Engineer: The target is the DUF2750 domain-containing protein from Aquisalimonas.

Target sequence: MTDIGDQPLDASYEAFLEAVVDSGLVWGLCDDEGWAMVPSADDDEAMVMPFWSSEGGATACASGEWDGFVAEPLPLEDFMEQWLPGMEGDGHRAGVDWSADLDGVEVPPLELQADLEATLVGRDDEDE

Starting minibinder: SRARRVFLAYIRRFLRALREAKRDLGLESREPRKRIRREFAGHIRVPRPDPYEEESARAMFVSLMELLERVRAEYERRRRR

Structure prediction before any mutation:
Amino acid sequence: MTDIGDQPLDASYEAFLEAVVDSGLVWGLCDDEGWAMVPSADDDEAMVMPFWSSEGGATACASGEWDGFVAEPLPLEDFMEQWLPGMEGDGHRAGVDWSADLDGVEVPPLELQADLEATLVGRDDEDE
Amino acid sequence: SRARRVFLAYIRRFLRALREAKRDLGLESREPRKRIRREFAGHIRVPRPDPYEEESARAMFVSLMELLERVRAEYERRRRR
């Protein structure tokens, strides 16, 4: 039970966590030069790297400003063990399941990692 | 790595300039801040983990600063009408 003003998880964010854990994949947008990022709307000193729970969600955003980018999958294990710690060290935040208007929540990387770990533990009750 | 640190240094210089532009333009609430970042989408990339190059980071930074000046000028025109 929290004693401080922690906010409950947003329903769409929880849906992202479940979908990613279920599929084992996280989708980003990239091209020949690298992975998409934009300035944070919440922290003037941070950048955000957006990620999606589905290929379709990512592909829907590969237009307009991100025309020419393509959806690329990342194994969840690599995302959690390499990407999120690296982003924390670099001061980047993660965007999750953004719309094509670049609208959606930003999450600190270690918070996202912990939430994914918690979601994985919840699924340990399921058979293979 | 040195290339990663150089990349991050240029990104922070850009972010400082963008912060000043947002302040000068009066973009204080979350919605205008979300809108202006779209102007830079497609112009910023995290290089893939191993091939960071100092020259590429500098070129990206120069291009971003030129874009920021154009974006600032356009936003000033819209605001002052």

Analyst: Every structure and binding outcome here comes from prediction, and none from measurement.

Engineer: The first step changes the binder's Arg19 to Leu and Arg38 to His. Arg19 forms a salt bridge with target Glu45, and Arg38 with target Asp101. What happens?

Analyst: The pair is predicted to impair binding greatly, leaving no reliable pose. Giving up positive charges beside acidic target residues is the likely cost.

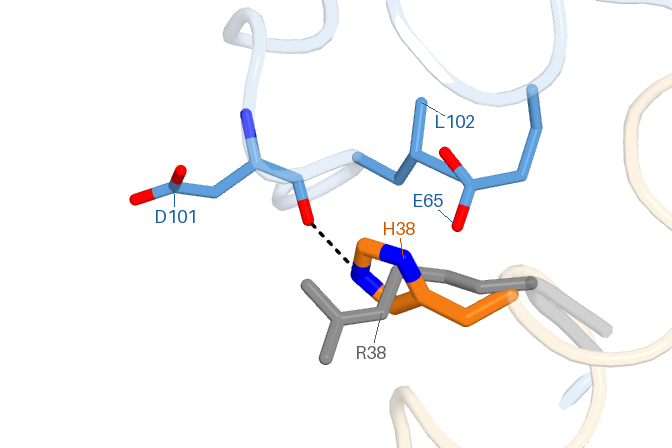
Arg38 to His near target Glu65, Asp101 and Leu102, with the old side chain gray, the new one orange and the target blue. In every panel, a dashed line is a polar contact in that particular model; the text goes by what most predictions agree on, which may be fewer bonds.

Engineer: Next come Arg19 to Lys, Lys34 to Leu, Arg45 to Val and Arg48 to Pro. The old residues pair with target Glu45, Asp103, Asp31 and Glu33, and Glu72, respectively.

Analyst: The variant ranks about level, so the starting design remains the incumbent. Lys19 keeps its salt bridge, Leu34 rests against Asp103, Val45 lies on target Glu33, Gly34, Trp35 and Phe69, and Pro48 makes little contact. The lost bridges seem dispensable, or are offset by a new one from binder Arg30 to Asp103.

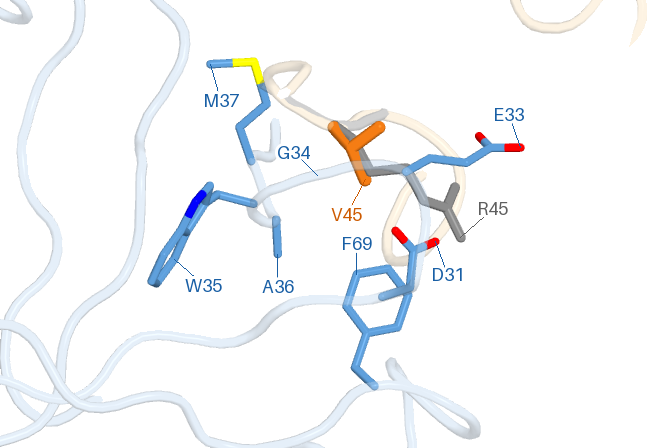
Arg45 to Val near target Asp31, Glu33, Trp35 and Phe69.

Engineer: What about Phe7 to Leu with Phe14 to Val? These first-helix residues only graze target Met37 and Pro39, respectively.

Analyst: Affinity is expected to fall sharply, and the placement becomes uncertain. Such light contacts don't explain that; the rings may support the binder's own fold.

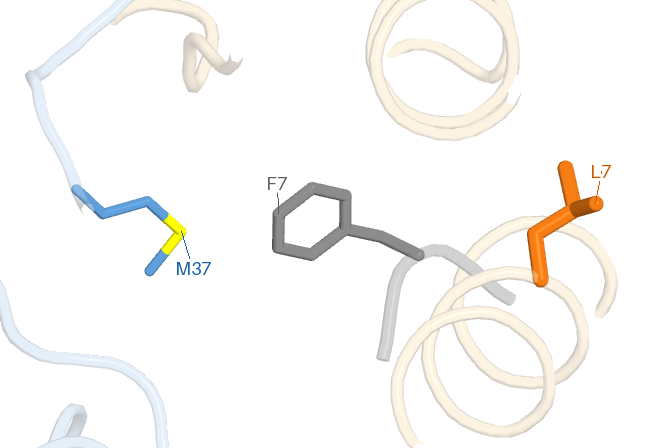
Phe7 to Leu near target Met37, overlaid on the earlier pose.

Engineer: Take Leu15 to Lys and Arg37 to Phe. Leu15 nestles against target Pro39, Glu45, Ala46 and Met47. Arg37 lies along target Val38, Pro39 and Trp98, hydrogen-bonds to Leu102's backbone and pairs with Glu106.

Analyst: This ranks far worse, with no dependable complex. Lysine probably brings charge into a largely nonpolar contact, while phenylalanine cannot make arginine's polar bonds.

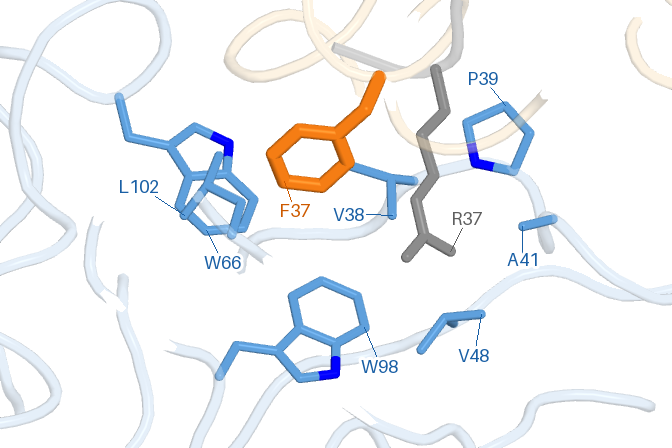
Arg37 to Phe near target Val38, Pro39, Trp98 and Leu102.

Engineer: And Arg30 to Asn with Arg33 to Tyr? In the second helix, these arginines bridge to target Asp42 and Asp44.

Analyst: Together they are predicted to impair binding severely. Asn30 has no lasting partner, Tyr33 just brushes target Pro39 and Ser40, and binder Arg37 slips off Pro39 and Trp98. The acidic loop seems to need positive partners.

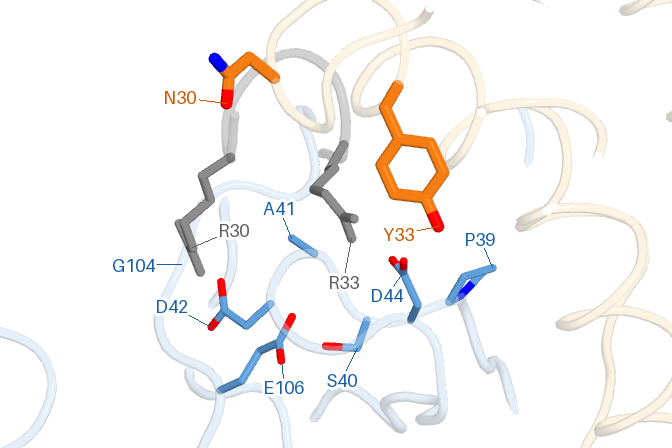
Arg33 to Tyr and Arg30 to Asn near target Pro39, Ser40, Asp42 and Asp44.

Engineer: In the binder's loop, Ala41 to Trp comes with Arg45 to Gly. Ala41 sits against target Glu65 and Trp66, and Arg45 reaches from target Asp31 to Phe69.

Analyst: A large drop in affinity is expected, and no pose is trustworthy. Tryptophan may not fit alanine's space, and glycine lacks the packing that even valine supplies.

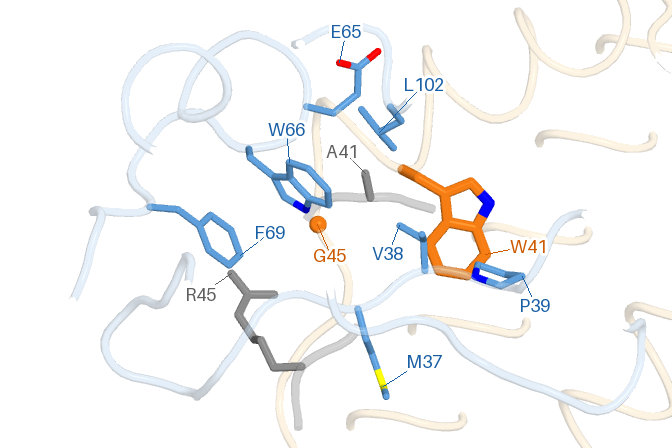
Arg45 to Gly and Ala41 to Trp near target Glu65, Trp66 and Phe69, overlaid on the earlier pose.

Engineer: How do Gly42 to Val and Arg48 to Asn fare? Gly42 skims target Glu65, Trp66 and Phe69, while Arg48 pairs with target Glu72.

Analyst: They rank much worse, and the binder shifts. Val42 makes backbone hydrogen bonds with target Met37 and Trp66, Asn48 meets target Trp83, and binder Ile44 leaves target Met47. Since the Glu72 bridge was lost harmlessly before, I suspect valine reshapes the loop.

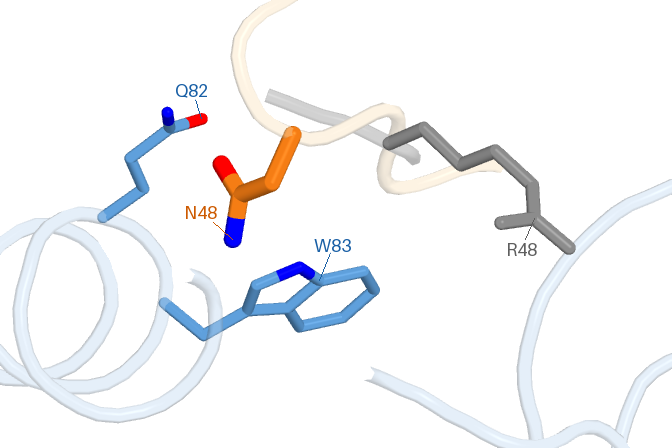
Arg48 to Asn near target Gln82 and Trp83, with the old binder overlaid on the new pose.

Engineer: Now Leu8 to Glu and Arg38 to Tyr. Leu8 leans on target Asp90, and Arg38 on target Asp101 and Leu102.

Analyst: These are predicted to impair binding heavily, with no credible pose. Glutamate could repel Asp90, and tyrosine cannot keep the salt bridge to Asp101.

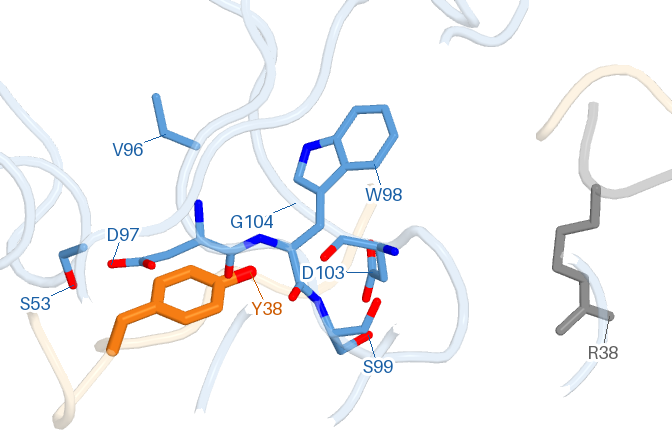
Arg38 to Tyr near target Trp98, Asp103 and Gly104, overlaid on the earlier pose.

Engineer: This step combines Arg4 to Val, Arg33 to Phe, Arg45 to Tyr and Val46 to Trp. The arginines pair with target Asp90, Asp44, and Asp31 and Glu33. Val46 bonds backbone to backbone with target Trp35 and touches Met37 and Met49.

Analyst: The variant ranks far worse and has no well-defined placement. Lost charge or crowding by the rings could be responsible.

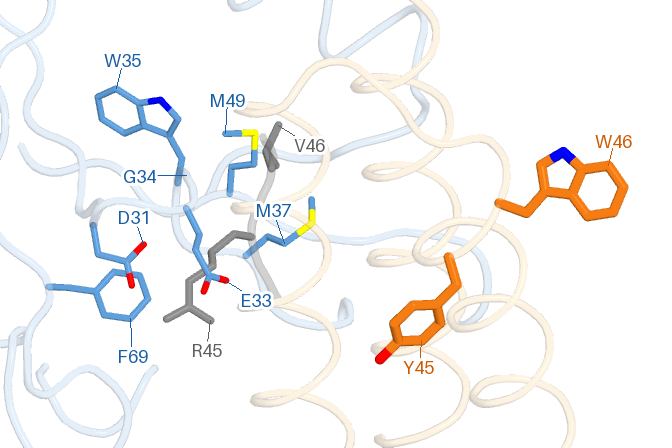
Arg45 to Tyr and Val46 to Trp near target Trp35, Met37, Met49 and Phe69, overlaid on the earlier pose.

Engineer: What of Phe14 to Asn and Leu18 to Phe? Leu18 rests on target Pro39, which Phe14 hardly reaches.

Analyst: They are expected to reduce affinity greatly, leaving the pose unresolved. Both replacements of Phe14 remove its ring, which fits a structural role, though neither comes alone.

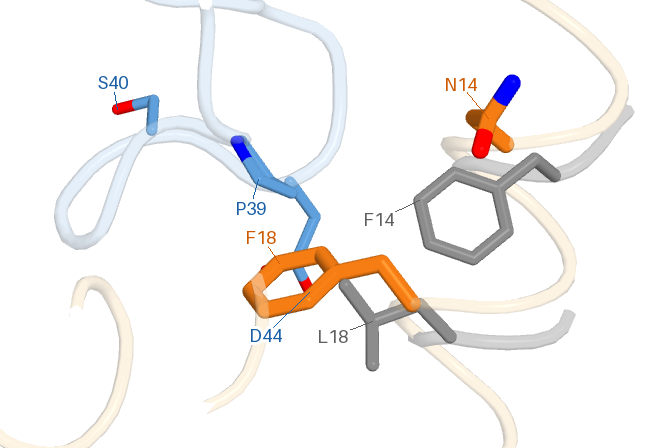
Leu18 to Phe and Phe14 to Asn near target Pro39, Ser40 and Asp44.

Engineer: Consider Leu8 to Lys with Arg38 to Glu. Again, the old residues contact target Asp90 and Asp101, respectively.

Analyst: This ranks far worse. Lys8 gains a salt bridge to Asp90 and a hydrogen bond to target Gly89's backbone, but Glu38 keeps only target Leu102, and binder Arg30 loses target Asp42. Repulsion from Asp101 may outweigh the gains, or position 8 may need leucine.

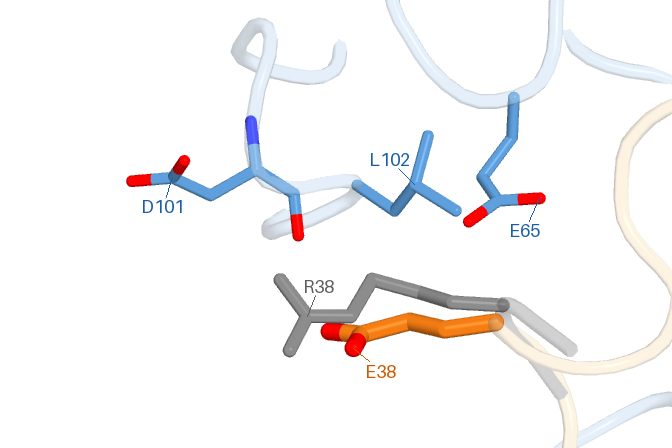
Arg38 to Glu near target Glu65, Asp101 and Leu102.

Engineer: Then Ile11 to Phe, Arg37 to Thr, Ala41 to Trp and Arg45 to Trp. On the target, Ile11 touches Met47, Arg37 spans Trp98 and Glu106, Ala41 meets Trp66, and Arg45 covers Trp35 and Phe69.

Analyst: The set is predicted to impair binding badly, with no convincing complex. Threonine lacks arginine's reach and charge, and the large rings may overfill their sites.

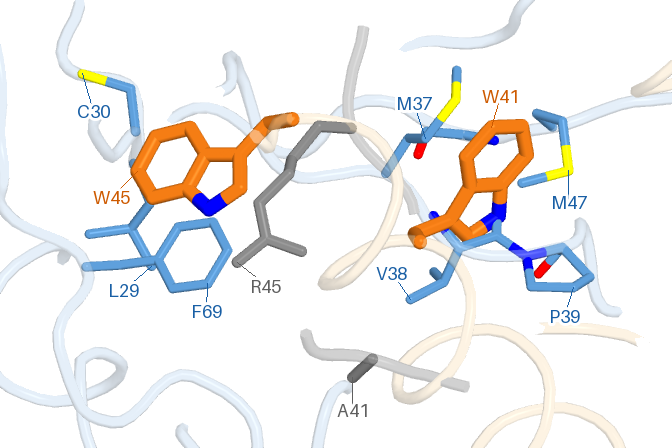
Arg45 to Trp and Ala41 to Trp near target Met37, Pro39 and Phe69, overlaid on the earlier pose.

Engineer: How about Arg38 to Tyr with Gly42 to Met? Arg38 pairs with target Asp101, and Gly42 lies lightly by target Trp66.

Analyst: Expected affinity drops steeply, and the pose is unreliable. Every variant so far that removes Arg38's charge or gives position 42 a side chain fares poorly, so either could be the cause.

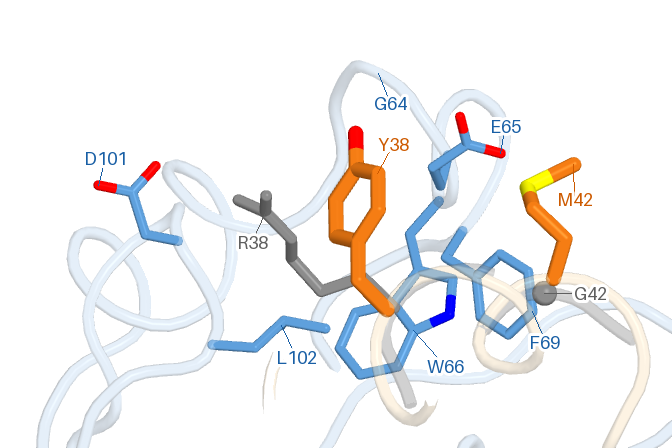
Arg38 to Tyr and Gly42 to Met near target Glu65, Trp66, Asp101 and Leu102.

Engineer: Next are Val6 to Leu and Val46 to Arg. Val6 has no stable target contact; Val46 holds target Trp35's backbone and lies against Met37 and Met49.

Analyst: This is predicted to improve binding and becomes the incumbent, carrying both changes. Arg46 keeps those contacts and adds a salt bridge to target Asp90 and a hydrogen bond to His92. Its long stem can pack like valine while its charged tip reaches farther. Leu6 stays off the target, so Arg46 is the likelier contributor.

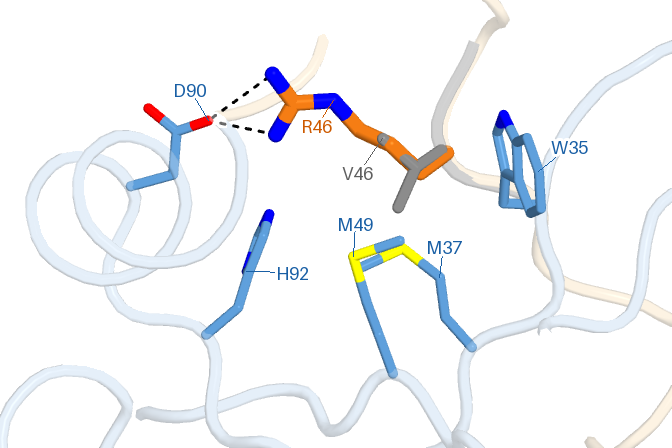
Val46 to Arg near target Trp35, Met37, Met49, Asp90 and His92.

Engineer: On that incumbent, what do Leu8 to Tyr and Ile44 to Val do? Leu8 touches target Asp90. Ile44 bonds to target Met37's backbone and contacts Met37, Pro39 and Met47.

Analyst: They rank far worse, without a dependable pose. Valine may underfill the nonpolar patch, or tyrosine may fit poorly beside Asp90.

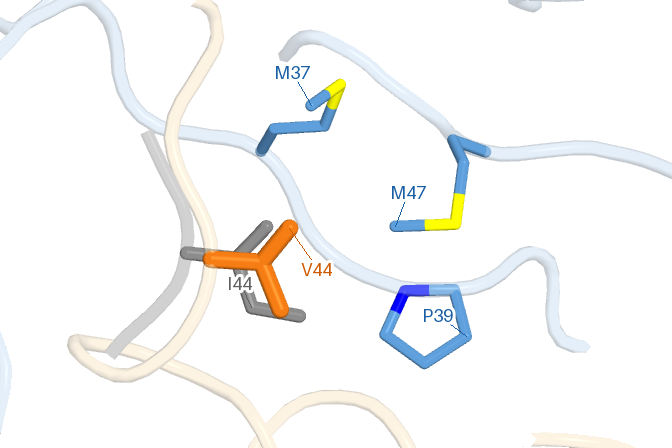
Ile44 to Val near target Met37, Pro39 and Met47.

Engineer: Take Arg4 to Gln, Leu15 to Pro, Arg33 to Lys and Arg48 to Lys. The arginines bridge to target Asp90, Asp44 and Glu72, and Leu15 covers target Pro39 and Met47.

Analyst: These are expected to reduce affinity drastically, and no placement is convincing. Proline probably disrupts the first helix, though the other changes could contribute.

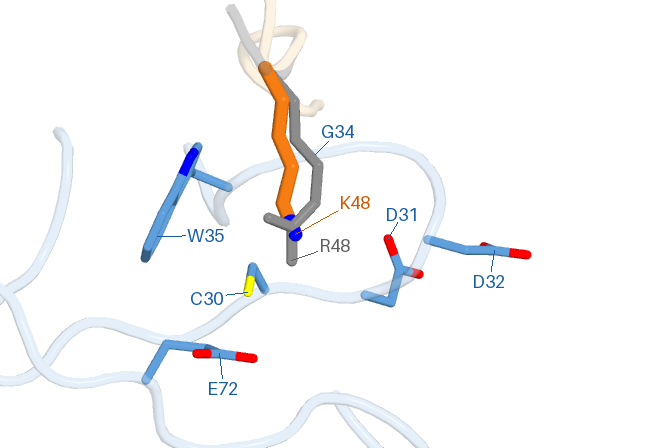
Arg48 to Lys near target Cys30, Asp31 and Glu72.

Engineer: Now Leu6 to Val, Lys22 to Arg, Arg45 to Val and Pro51 to Gln. Leu6 and Pro51 have no steady partners. Lys22 pairs with target Asp44, and Arg45 with target Asp31 and Glu33.

Analyst: The combination is predicted to improve binding greatly, and all its changes pass into the new incumbent. Arg22 keeps Asp44, Val45 sits on target Glu33, Gly34, Trp35 and Phe69, and Gln51 brushes target Asp32 and Glu33. Val6 remains off the target, while binder Arg37 gains a hydrogen bond to target Pro39's backbone. Compact valine may suit the aromatic patch, but it also appeared in the level-ranking variant, so no single change earns the credit.

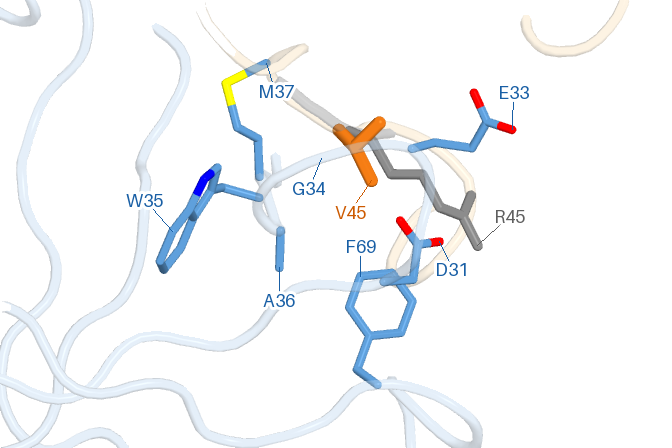
Arg45 to Val near target Glu33, Gly34, Trp35 and Phe69.

Engineer: And Arg19 to Leu, Arg22 to Phe, Phe40 to Tyr and Ala41 to Gln? Both arginines contact target Asp44, Phe40 grazes target Pro39, and Ala41 meets target Glu65 and Trp66.

Analyst: The variant ranks much worse, and its pose moves. Leu19 skims target Leu110 and Ala114, Phe22 loses contact, Tyr40 meets target Val38, and Gln41 only brushes Glu65. Losing the charges near Asp44, or enlarging Ala41, plausibly unseats the binder.

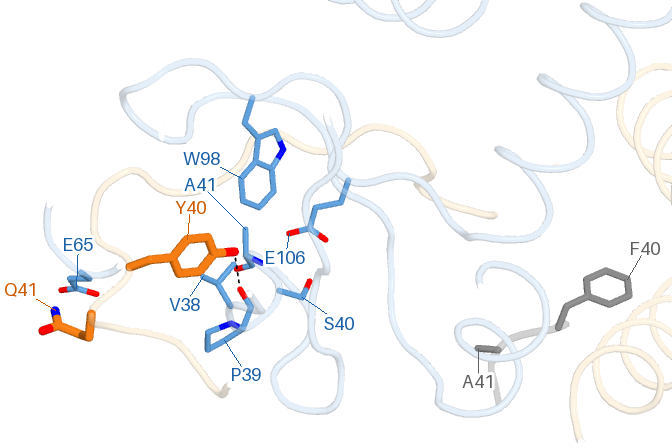
Ala41 to Gln and Phe40 to Tyr near target Val38, Pro39 and Glu65, with the old binder overlaid on the new pose.

Engineer: Which design is best overall?

Analyst: The one carrying Lys22 to Arg, Arg45 to Val, Val46 to Arg and Pro51 to Gln. It ranks far better than the start, with a confidently predicted interface.

Final sequence: SRARRVFLAYIRRFLRALREARRDLGLESREPRKRIRREFAGHIVRPRPDQYEEESARAMFVSLMELLERVRAEYERRRRR

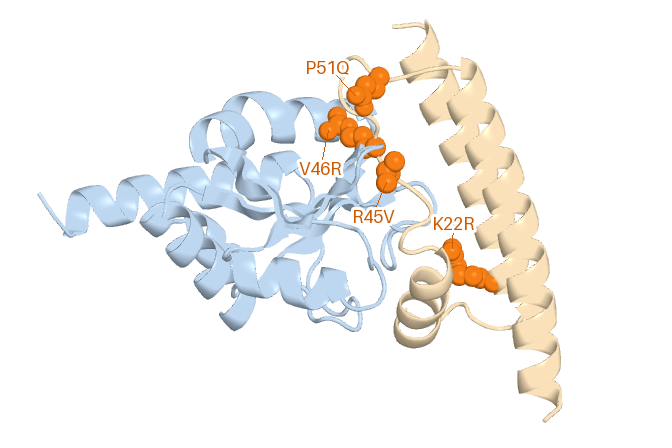
The final complex, with the target pale blue, the binder pale orange and side chains that differ from the start as orange spheres.

Engineer: What does this target want from a binder?

Analyst: The predictions favor a nonpolar center ringed by positive charge. Binder Phe7, Ile11, Leu15, Leu18 and Ile44 cover target Met37, Pro39 and Met47, while the backbones of binder positions 44 and 46 pair with target Met37 and Trp35. Around them, binder arginines 22, 30 and 33 meet target Asp42 and Asp44, Arg37 reaches Glu106, and Arg38 reaches Glu65 and Asp101. Arg4 and Arg46 engage target Asp90, with Arg46 also lying on the methionines. Position 45 accommodates compact valine, and the salt bridges from 34 and 48 look less essential.

The predictions disfavor stripping charge from 19, 33, 37 or 38, enlarging Ala41 or Gly42, putting aromatic rings at 45 or 46, and replacing Leu8, Phe14 or Leu15. Because changes always come in groups, these preferences remain inferences.